# A minibinder for the Blautia HK97-gp10 family protein

The starting design is a 69-residue minibinder that lays its first strand along a strand of its target, the HK97-gp10 family putative phage morphogenesis protein from Blautia. All structures and binding outcomes here are computational estimates, not measurements.

Target sequence: MGFQTMGFEDLEKELNKIMDAEMIACKAVDAASPLLEETLKSEIKNTVTEEYSTGELAESIEATDAKMNGYGCFAAVRPTGDDEKGVRNGEKMAYMEYGTSKQYPKPVLRKAIKKSEKTCLEAMQKKYDEVTK

Starting design: QSKRLPMIIVFFYRNKKKGEVGFKVVNPAKVLKKYKKVKEEGEEDEEEVEELKAQVEAIKEVLEEEEED

In silico complex, binder last:
Amino acid sequence: MGFQTMGFEDLEKELNKIMDAEMIACKAVDAASPLLEETLKSEIKNTVTEEYSTGELAESIEATDAKMNGYGCFAAVRPTGDDEKGVRNGEKMAYMEYGTSKQYPKPVLRKAIKKSEKTCLEAMQKKYDEVTK
Amino acid sequence: QSKRLPMIIVFFYRNKKKGEVGFKVVNPAKVLKKYKKVKEEGEEDEEEVEELKAQVEAIKEVLEEEEED
């Protein structure tokens, strides 16, 4: 028995296993990211600022599609685009979260993580269990 | 110059040593702070270093996509 007989079938089987694992990981992440998106929008709407509207910032929050890197799968939840005055919503979120020389930090990202972490982890675990049975 | 990171990352990973999976909700600012500390002071836990590198790569990918738009 030589490597030629094992090589083609074994390699193809190993590649299919990797592709299945990536799909499962991305499905799990996709189950969780909308929950985080909704939580972050809520935290932003509940936060008072002196310099900009929180409603528009909350509406700018979007989740990316799930994507693989070499260690796992991820999605980001973040503000997108510009407001009606041409200010990037990402800059407004950063001013809110980290503060400026004129404004104390208002950590909506930190709060959203804390409030949603358990439900996000449960959603990912549930999806993982559903697709791996 | 300090980069501000107005995002949260949901991360699913596999522990290659044990064949187990893990799930995290990641604050990029904390990840980058910890990564910088590891680069300057070192860290003996190779698994934690690999995880931090992967989280940093995910952050970079999101930032690159935003700059292209």
């Amino acid at each position: 028995m030589g490597f030629q007989t094992m090589g083609f079938e074994d390699l193809e089987k190993e590649l299919n296993k990797i592709m299945d694992a990536e799909m499962i990981a991305c499905k799990a992440v996709d189950a969780a990211s909308p929950l985080l998106e909704e939580t972050l929008k809520s935290e932003i709407k509940n936060t008072v600022t002196e310099e900009y509207s929180t409603g528009e910032l909350a509406e700018s929050i979007e989740a990316t599609d799930a994507k693989m890197n070499g260690y796992g799968c991820f999605a980001a939840v973040r503000p997108t685009g510009d407001d009606e005055k041409g200010v990037r919503n990402g800059e407004k979120m950063a001013y809110m979260e980290y503060g400026t020389s004129k404004q104390y930090p208002k950590p909506v990202l930190r709060k959203a993580i804390k409030k949603s972490e358990k439900t996000c982890l449960e959603a990912m675990q549930k999806k993982y269990d559903e697709v791996t049975k | 110059q300090s980069k501000r990171l107005p995002m949260i990352i949901v991360f699913f990973y596999r522990n290659k040593k044990k064949g187990e999976v893990g799930f995290k909700v990641v604050n990029p600012a904390k990840v980058l702070k910890k990564y910088k500390k590891v680069k300057e002071e070192g860290e003996e836990d190779e698994e934690e270093v690999e995880e931090l590198k992967a989280q940093v790569e995910a952050i970079k990918e999101v930032l690159e996509e935003e700059e292209e738009d």

Binder residues Ile8, Val10 and Phe12 pair their backbones with target Val77, Ala75 and Cys73, while their side chains meet the target's helices. The binder's second strand extends this packing, and its second helix covers target Tyr71 and Phe74.

Residues belong to the binder unless marked as the target's. Each trial alters the parent, the best design so far.

## Trial 1

The changes p.Ile9Thr and p.Ala54Glu replace an isoleucine lying against target Phe74 and Ala76 and an alanine contacting target Asn69 and Tyr71. Predicted binding is reduced. No reliable pose emerges; threonine may weaken nonpolar packing, or glutamate may crowd the helix contact.

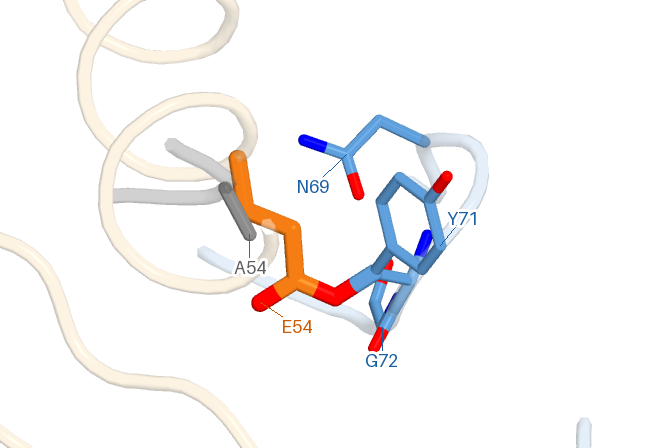
The p.Ala54Glu site is shown with the old side chain gray, the new one orange, and target Asn69, Tyr71 and Gly72 blue. Only one of the repeated predictions is pictured each time, with dashes for its possible hydrogen bonds; some don't hold up in repeat predictions, and the text doesn't count them.

## Trial 2

Val10 rests against target Leu36 and Met124, and Ala58 against target Phe74. With p.Val10Thr and p.Ala58Arg, predicted binding is reduced. The binder cannot be placed with confidence, perhaps because both changes bring polar groups onto hydrophobic surfaces.

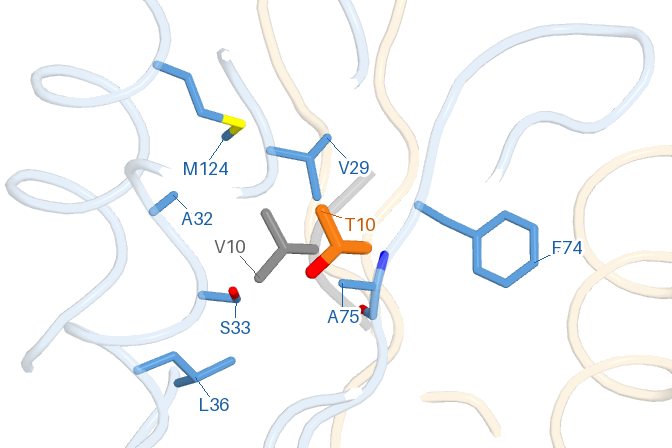
The p.Val10Thr variant is overlaid on the parent's pose near target Leu36 and Met124.

## Trial 3

In the second helix, p.Glu50Asp shortens a residue that grazes target Tyr71, and p.Lys53Glu reverses a charge with no lasting target contact. Predicted binding is improved, and this design becomes the parent. Neither new residue steadily engages the target, but the pose shifts: Phe23 reaches target Ala28, and Asn27 replaces Leu5 in hydrogen bonding to target Tyr98. The benefit appears indirect.

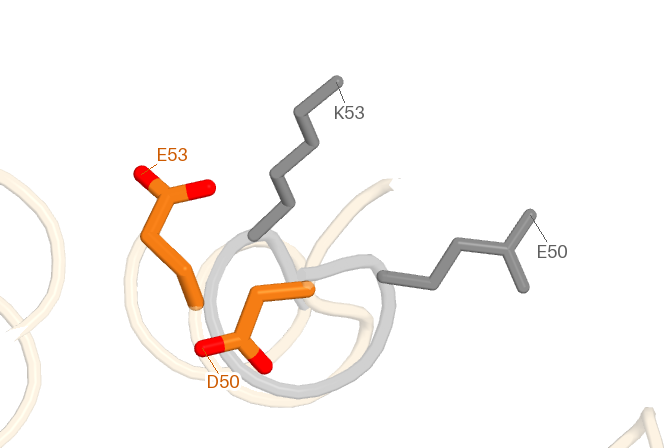
The p.Glu50Asp and p.Lys53Glu sites appear with the old binder superposed on the new pose.

## Trial 4

Here p.Val25Ala trims a side chain touching target Leu36 and Ile113, while p.Glu66Arg replaces the salt-bridge partner of target Lys67. Predicted binding is greatly reduced. In a shifted pose, Ala25 only brushes target Ile113 and Arg66 approaches target Arg88, suggesting both lost packing and charge repulsion.

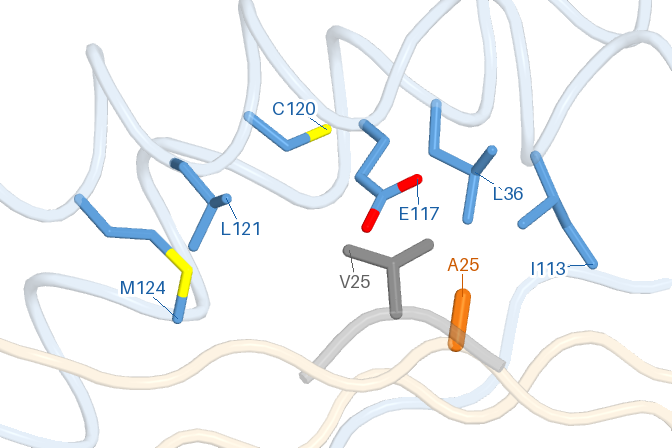
The p.Val25Ala site is shown with target Leu36, Ile113 and Glu117.

## Trial 5

Phe23 nestles among target Ala25, Ala28, Val29, Met124 and Tyr128, and Glu66 pairs with target Lys67. Combining p.Phe23Glu with p.Glu66Arg leaves predicted binding sharply reduced. No dependable pose remains, plausibly because a carboxylate enters a hydrophobic patch as the salt bridge is removed.

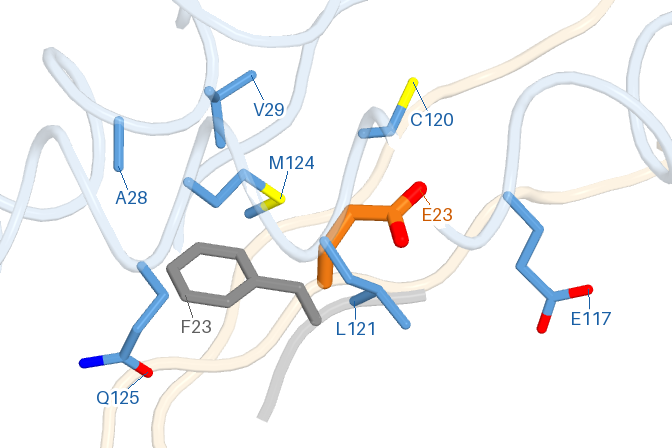
Target Ala28, Val29 and Met124 are drawn around p.Phe23Glu.

## Trial 6

The change p.Val10Asp alters a strand residue contacting target Ala75 and Met124, and p.Leu63Phe enlarges a helix residue against target Phe74 and Ala76. Predicted binding is greatly reduced. The binder docks differently, with neither residue in stable contact. The cost of burying aspartate is a likely cause, although phenylalanine's bulk may contribute.

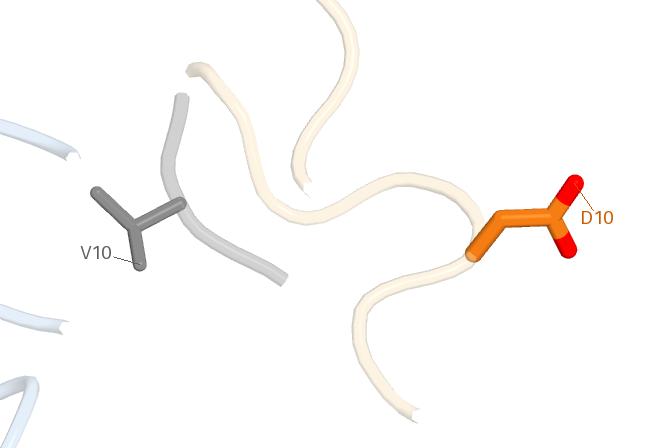
The p.Val10Asp site appears with the old binder overlaid on the new pose.

## Trial 7

Met7 lies against target Arg78, and Ala54 against target Tyr71. With p.Met7Phe and p.Ala54Gly, predicted binding is improved, and both changes are carried forward. Phe7 keeps the arginine contact, while Gly54 makes a backbone hydrogen bond to target Asn69 in a shifted pose. A flat ring may suit arginine, and glycine may let the helix approach more closely.

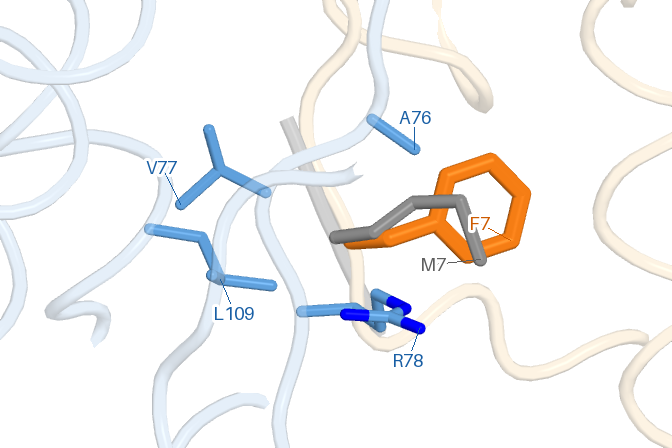
The p.Met7Phe site is shown beside target Ala76, Val77 and Arg78.

## Trial 8

This trial combines p.Ile8Leu, among target Leu36, Leu109 and Ile113, with p.Glu57Asp, beside target Asn69 and Tyr71. Predicted binding is reduced. The binder moves: Leu8 loses its backbone pairing and meets target Tyr128, while Asp57 holds no contact. Isoleucine's branching, which favors strands, may matter beyond its hydrophobicity.

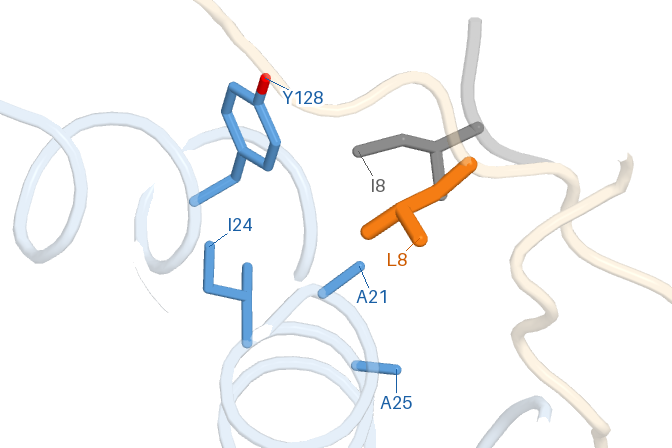
The p.Ile8Leu site appears near target Ala25 and Tyr128, with the old binder superposed on the new pose.

## Trial 9

Arg4 touches target Ala94 and Tyr98, and Glu53 now hydrogen bonds to target Tyr71. After p.Arg4Glu and p.Glu53Ala, predicted binding is reduced. Both positions keep their packing partners, but alanine cannot supply that hydrogen bond, and another between Asp69 and target Arg88 disappears. These losses may contribute.

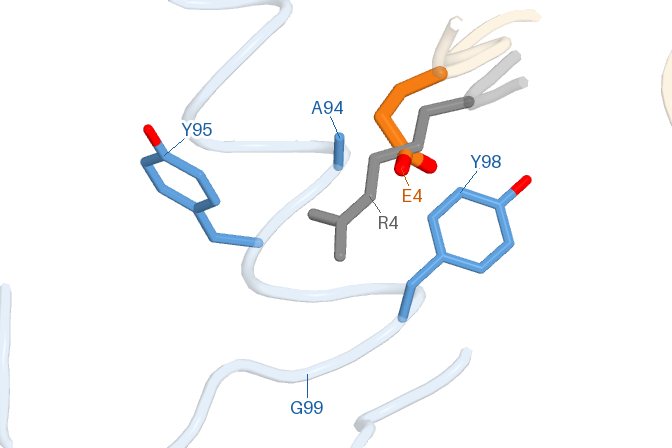
Target Ala94 and Tyr98 are drawn beside p.Arg4Glu.

## Trial 10

The change p.Pro6Asn alters a loop residue against target Gly90 and Met93, and p.Phe11Tyr adds a hydroxyl to the ring over target Gly72. Predicted binding is improved, giving a new parent. Asn6 retains proline's contacts, adds target Pro79 and hydrogen bonds to the backbone of target Gly90; Tyr11 packs as before. The new bond is a plausible explanation, though neither change is tested alone.

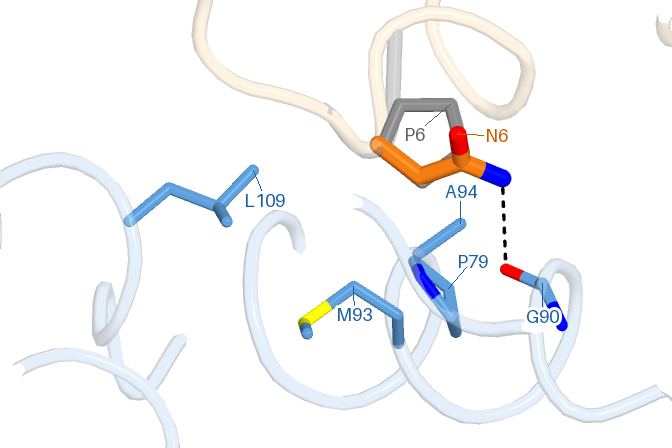
The p.Pro6Asn site is shown with target Pro79, Gly90 and Met93.

## Trial 11

Asn27 rests on target Ile113, and Ala29 skims target Tyr98. With p.Asn27Leu and p.Ala29Arg, predicted binding is strongly reduced. The binder relocates, pairing Leu27 with the backbone of target Tyr71 and forming a salt bridge from Arg29 to target Asp20. The new side chains may fit the parent's arrangement poorly.

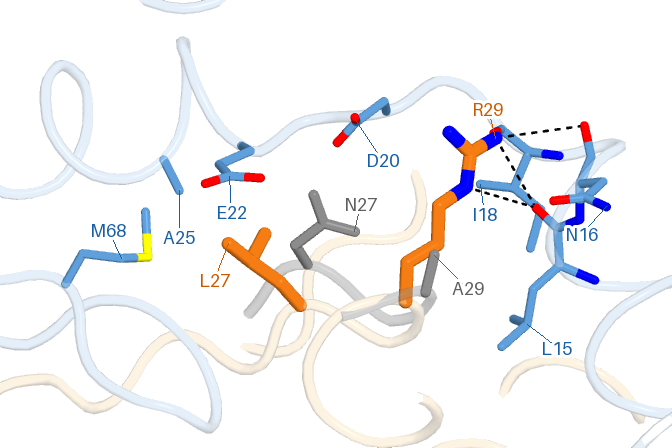
The p.Asn27Leu and p.Ala29Arg sites appear near target Asp20 and Met68, with the old binder overlaid on the new pose.

## Trial 12

On the second strand, p.Phe23Gln replaces a ring against target Met124, Gln125 and Tyr128, and p.Val25Tyr enlarges a residue against target Ile113 and Glu117. Predicted binding is greatly reduced. Tyr25 additionally reaches target Leu36 and Cys120, but Gln23 touches only target Leu121 and Met124. The added ring apparently cannot replace the lost one, and may itself crowd the interface.

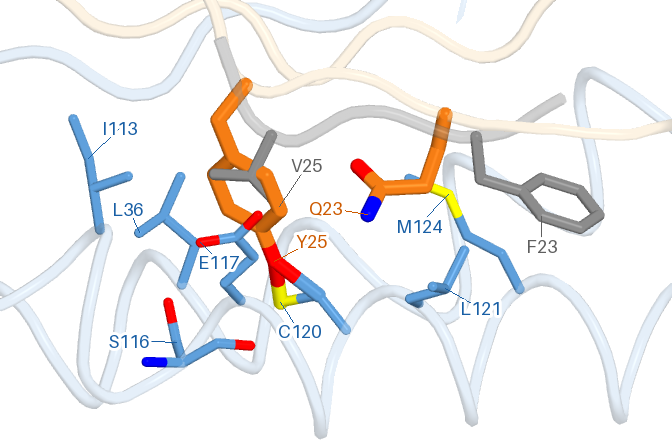
Target Leu36, Ile113 and Met124 are drawn with p.Val25Tyr and p.Phe23Gln.

## Trial 13

Lys3 lightly contacts target Gly90 and Ala94, while Val25 sits against target Ile113 and Glu117. The pair p.Lys3Arg and p.Val25Thr leaves predicted binding reduced. Arg3 stays peripheral, Thr25 keeps only target Ile113, and Phe12 loses target Tyr128. A hydroxyl probably suits this largely nonpolar patch less well than valine's methyl.

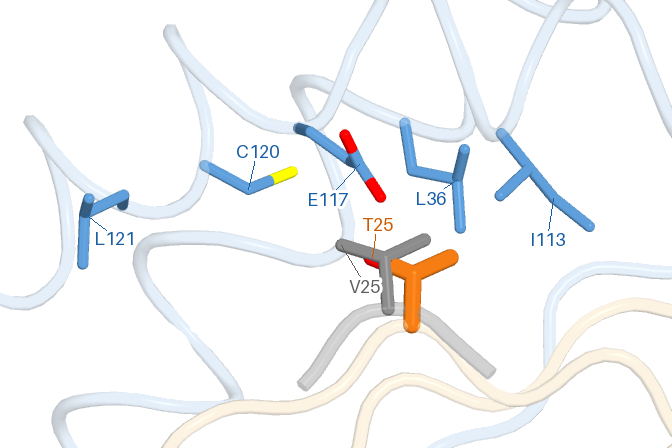
The p.Val25Thr site is shown with target Ile113 and Glu117.

## Trial 14

The change p.Leu5Met falls where the backbone hydrogen bonds to target Tyr98, and p.Asp50Asn neutralizes a residue grazing target Tyr71. Predicted binding is essentially unchanged, so the parent stays. Both contacts persist, consistent with neither depending much on these side chains.

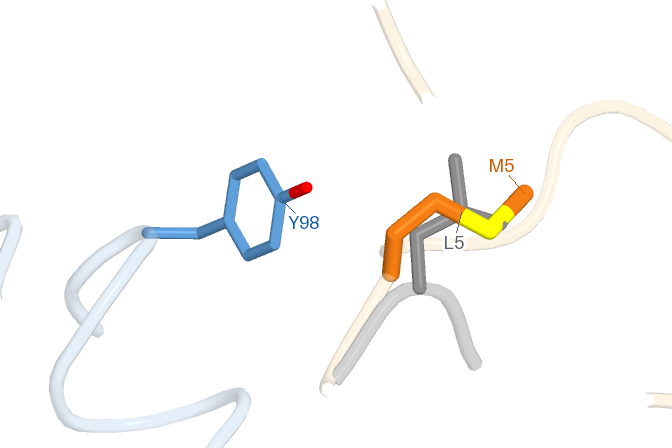
Target Tyr98 is drawn beside p.Leu5Met.

## Trial 15

Phe12 contacts target Ala25, Cys73 and Tyr128, and Val62 covers target Phe74 and Ala76. With p.Phe12Ile and p.Val62Pro, predicted binding is sharply reduced. No credible pose is found; isoleucine offers less surface than the ring, and proline probably disrupts the second helix.

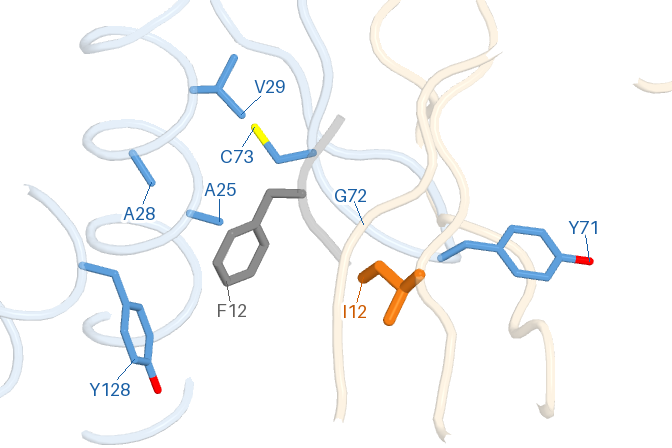
The p.Phe12Ile variant is overlaid on the parent's pose near target Ala25, Cys73 and Tyr128.

## Trial 16

Both p.Phe12Pro and p.Val21Leu alter residues touching target Tyr128, and Phe12 also pairs with target Cys73. Predicted binding is greatly reduced. Leu21 keeps its contact, while Pro12 meets target Ala25, Val29 and Cys73 without the backbone hydrogen bond. Proline lacks an amide hydrogen and likely interrupts strand pairing.

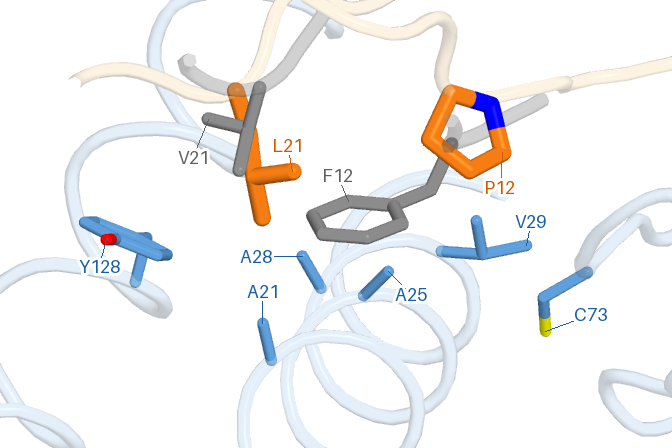
The p.Phe12Pro and p.Val21Leu sites are shown with target Ala25, Cys73 and Tyr128.

## Trial 17

Asp50 and Gly54 both skim target Tyr71, the glycine also brushing target Asn69. After p.Asp50Leu and p.Gly54Glu, predicted binding is reduced. Leu50 finds no stable partner, and Glu54 settles on the tyrosine as Glu53 loses it. Together with trial 1, this suggests that position 54 prefers a small residue.

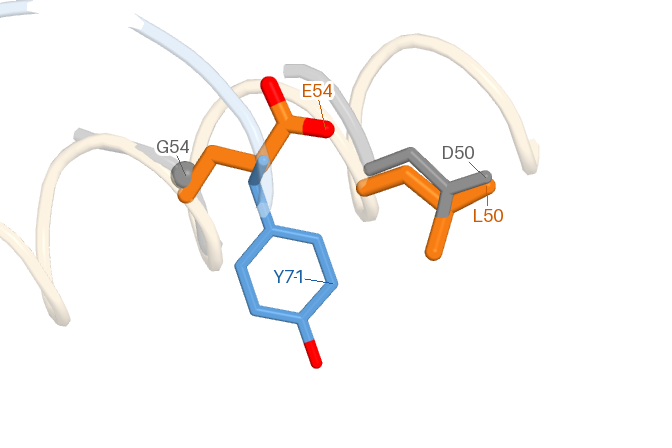
Target Tyr71 is drawn with p.Gly54Glu and p.Asp50Leu.

## Trial 18

The change p.Phe12Met replaces the ring against target Ala25 and Tyr128, and p.Arg14Lys alters a residue in glancing contact with target Ala21, Tyr71 and Tyr128. Predicted binding is strongly reduced. In a different pose, Met12 meets target Leu36, Ile113, Glu117 and Cys120, and Lys14 meets target Leu109. Flexible methionine may anchor the strand less well than phenylalanine.

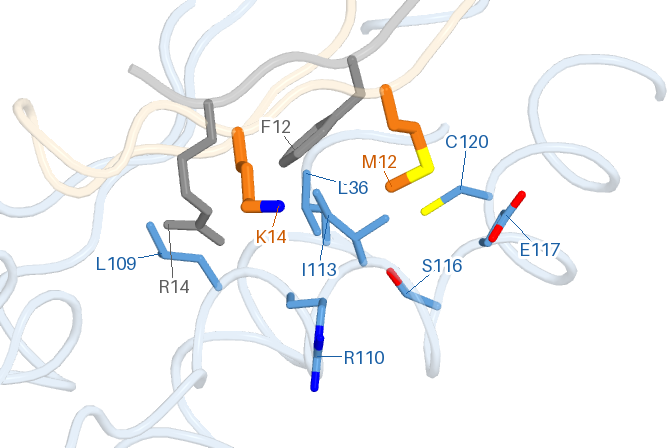
The p.Phe12Met and p.Arg14Lys sites appear near target Leu36, Leu109 and Ile113, with the old binder superposed on the new pose.

## The final design and what the predictions favor

The best design comes from trial 10 and carries p.Pro6Asn, p.Met7Phe, p.Phe11Tyr, p.Glu50Asp, p.Lys53Glu and p.Ala54Gly. Its predicted binding is greatly improved over the start, and its interface is modelled with confidence.

Final sequence: QSKRLNFIIVYFYRNKKKGEVGFKVVNPAKVLKKYKKVKEEGEEDEEEVDELEGQVEAIKEVLEEEEED

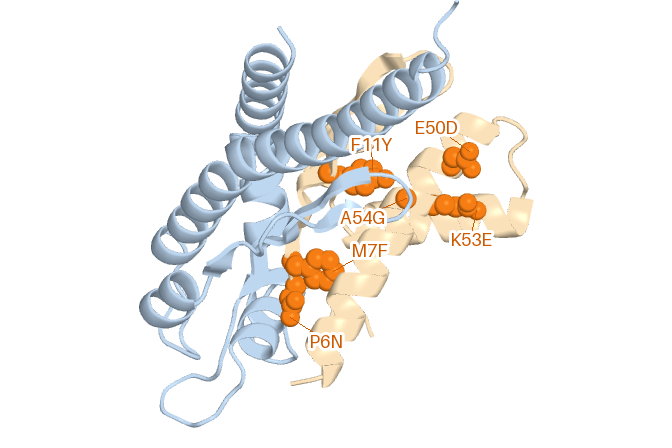
The final complex shows the target in pale blue and the binder in pale orange, with side chains that differ from the start as orange spheres.

The predictions favor a binder strand that pairs with target Cys73, Ala75 and Val77 and presents hydrophobic side chains to the target's helices: branched Ile8 and Val10, and aromatic Phe12. On the neighboring strand, they favor a ring at position 23 and a compact nonpolar residue such as valine at 25.

Around this core, the favored design places asparagine at position 6 to bond with target Gly90, and a ring at 7 against target Arg78. Its second helix keeps position 54 small, covers target Phe74 with Ala58 and Val62, and offers acidic Glu61 and Glu66 to target Lys67 and Arg88.

The predictions disfavor polar or charged residues at positions 9, 10, 23 and 25, proline within the pairing strand or second helix, and arginine at 66. Because every trial makes two changes, each single-position preference remains an inference.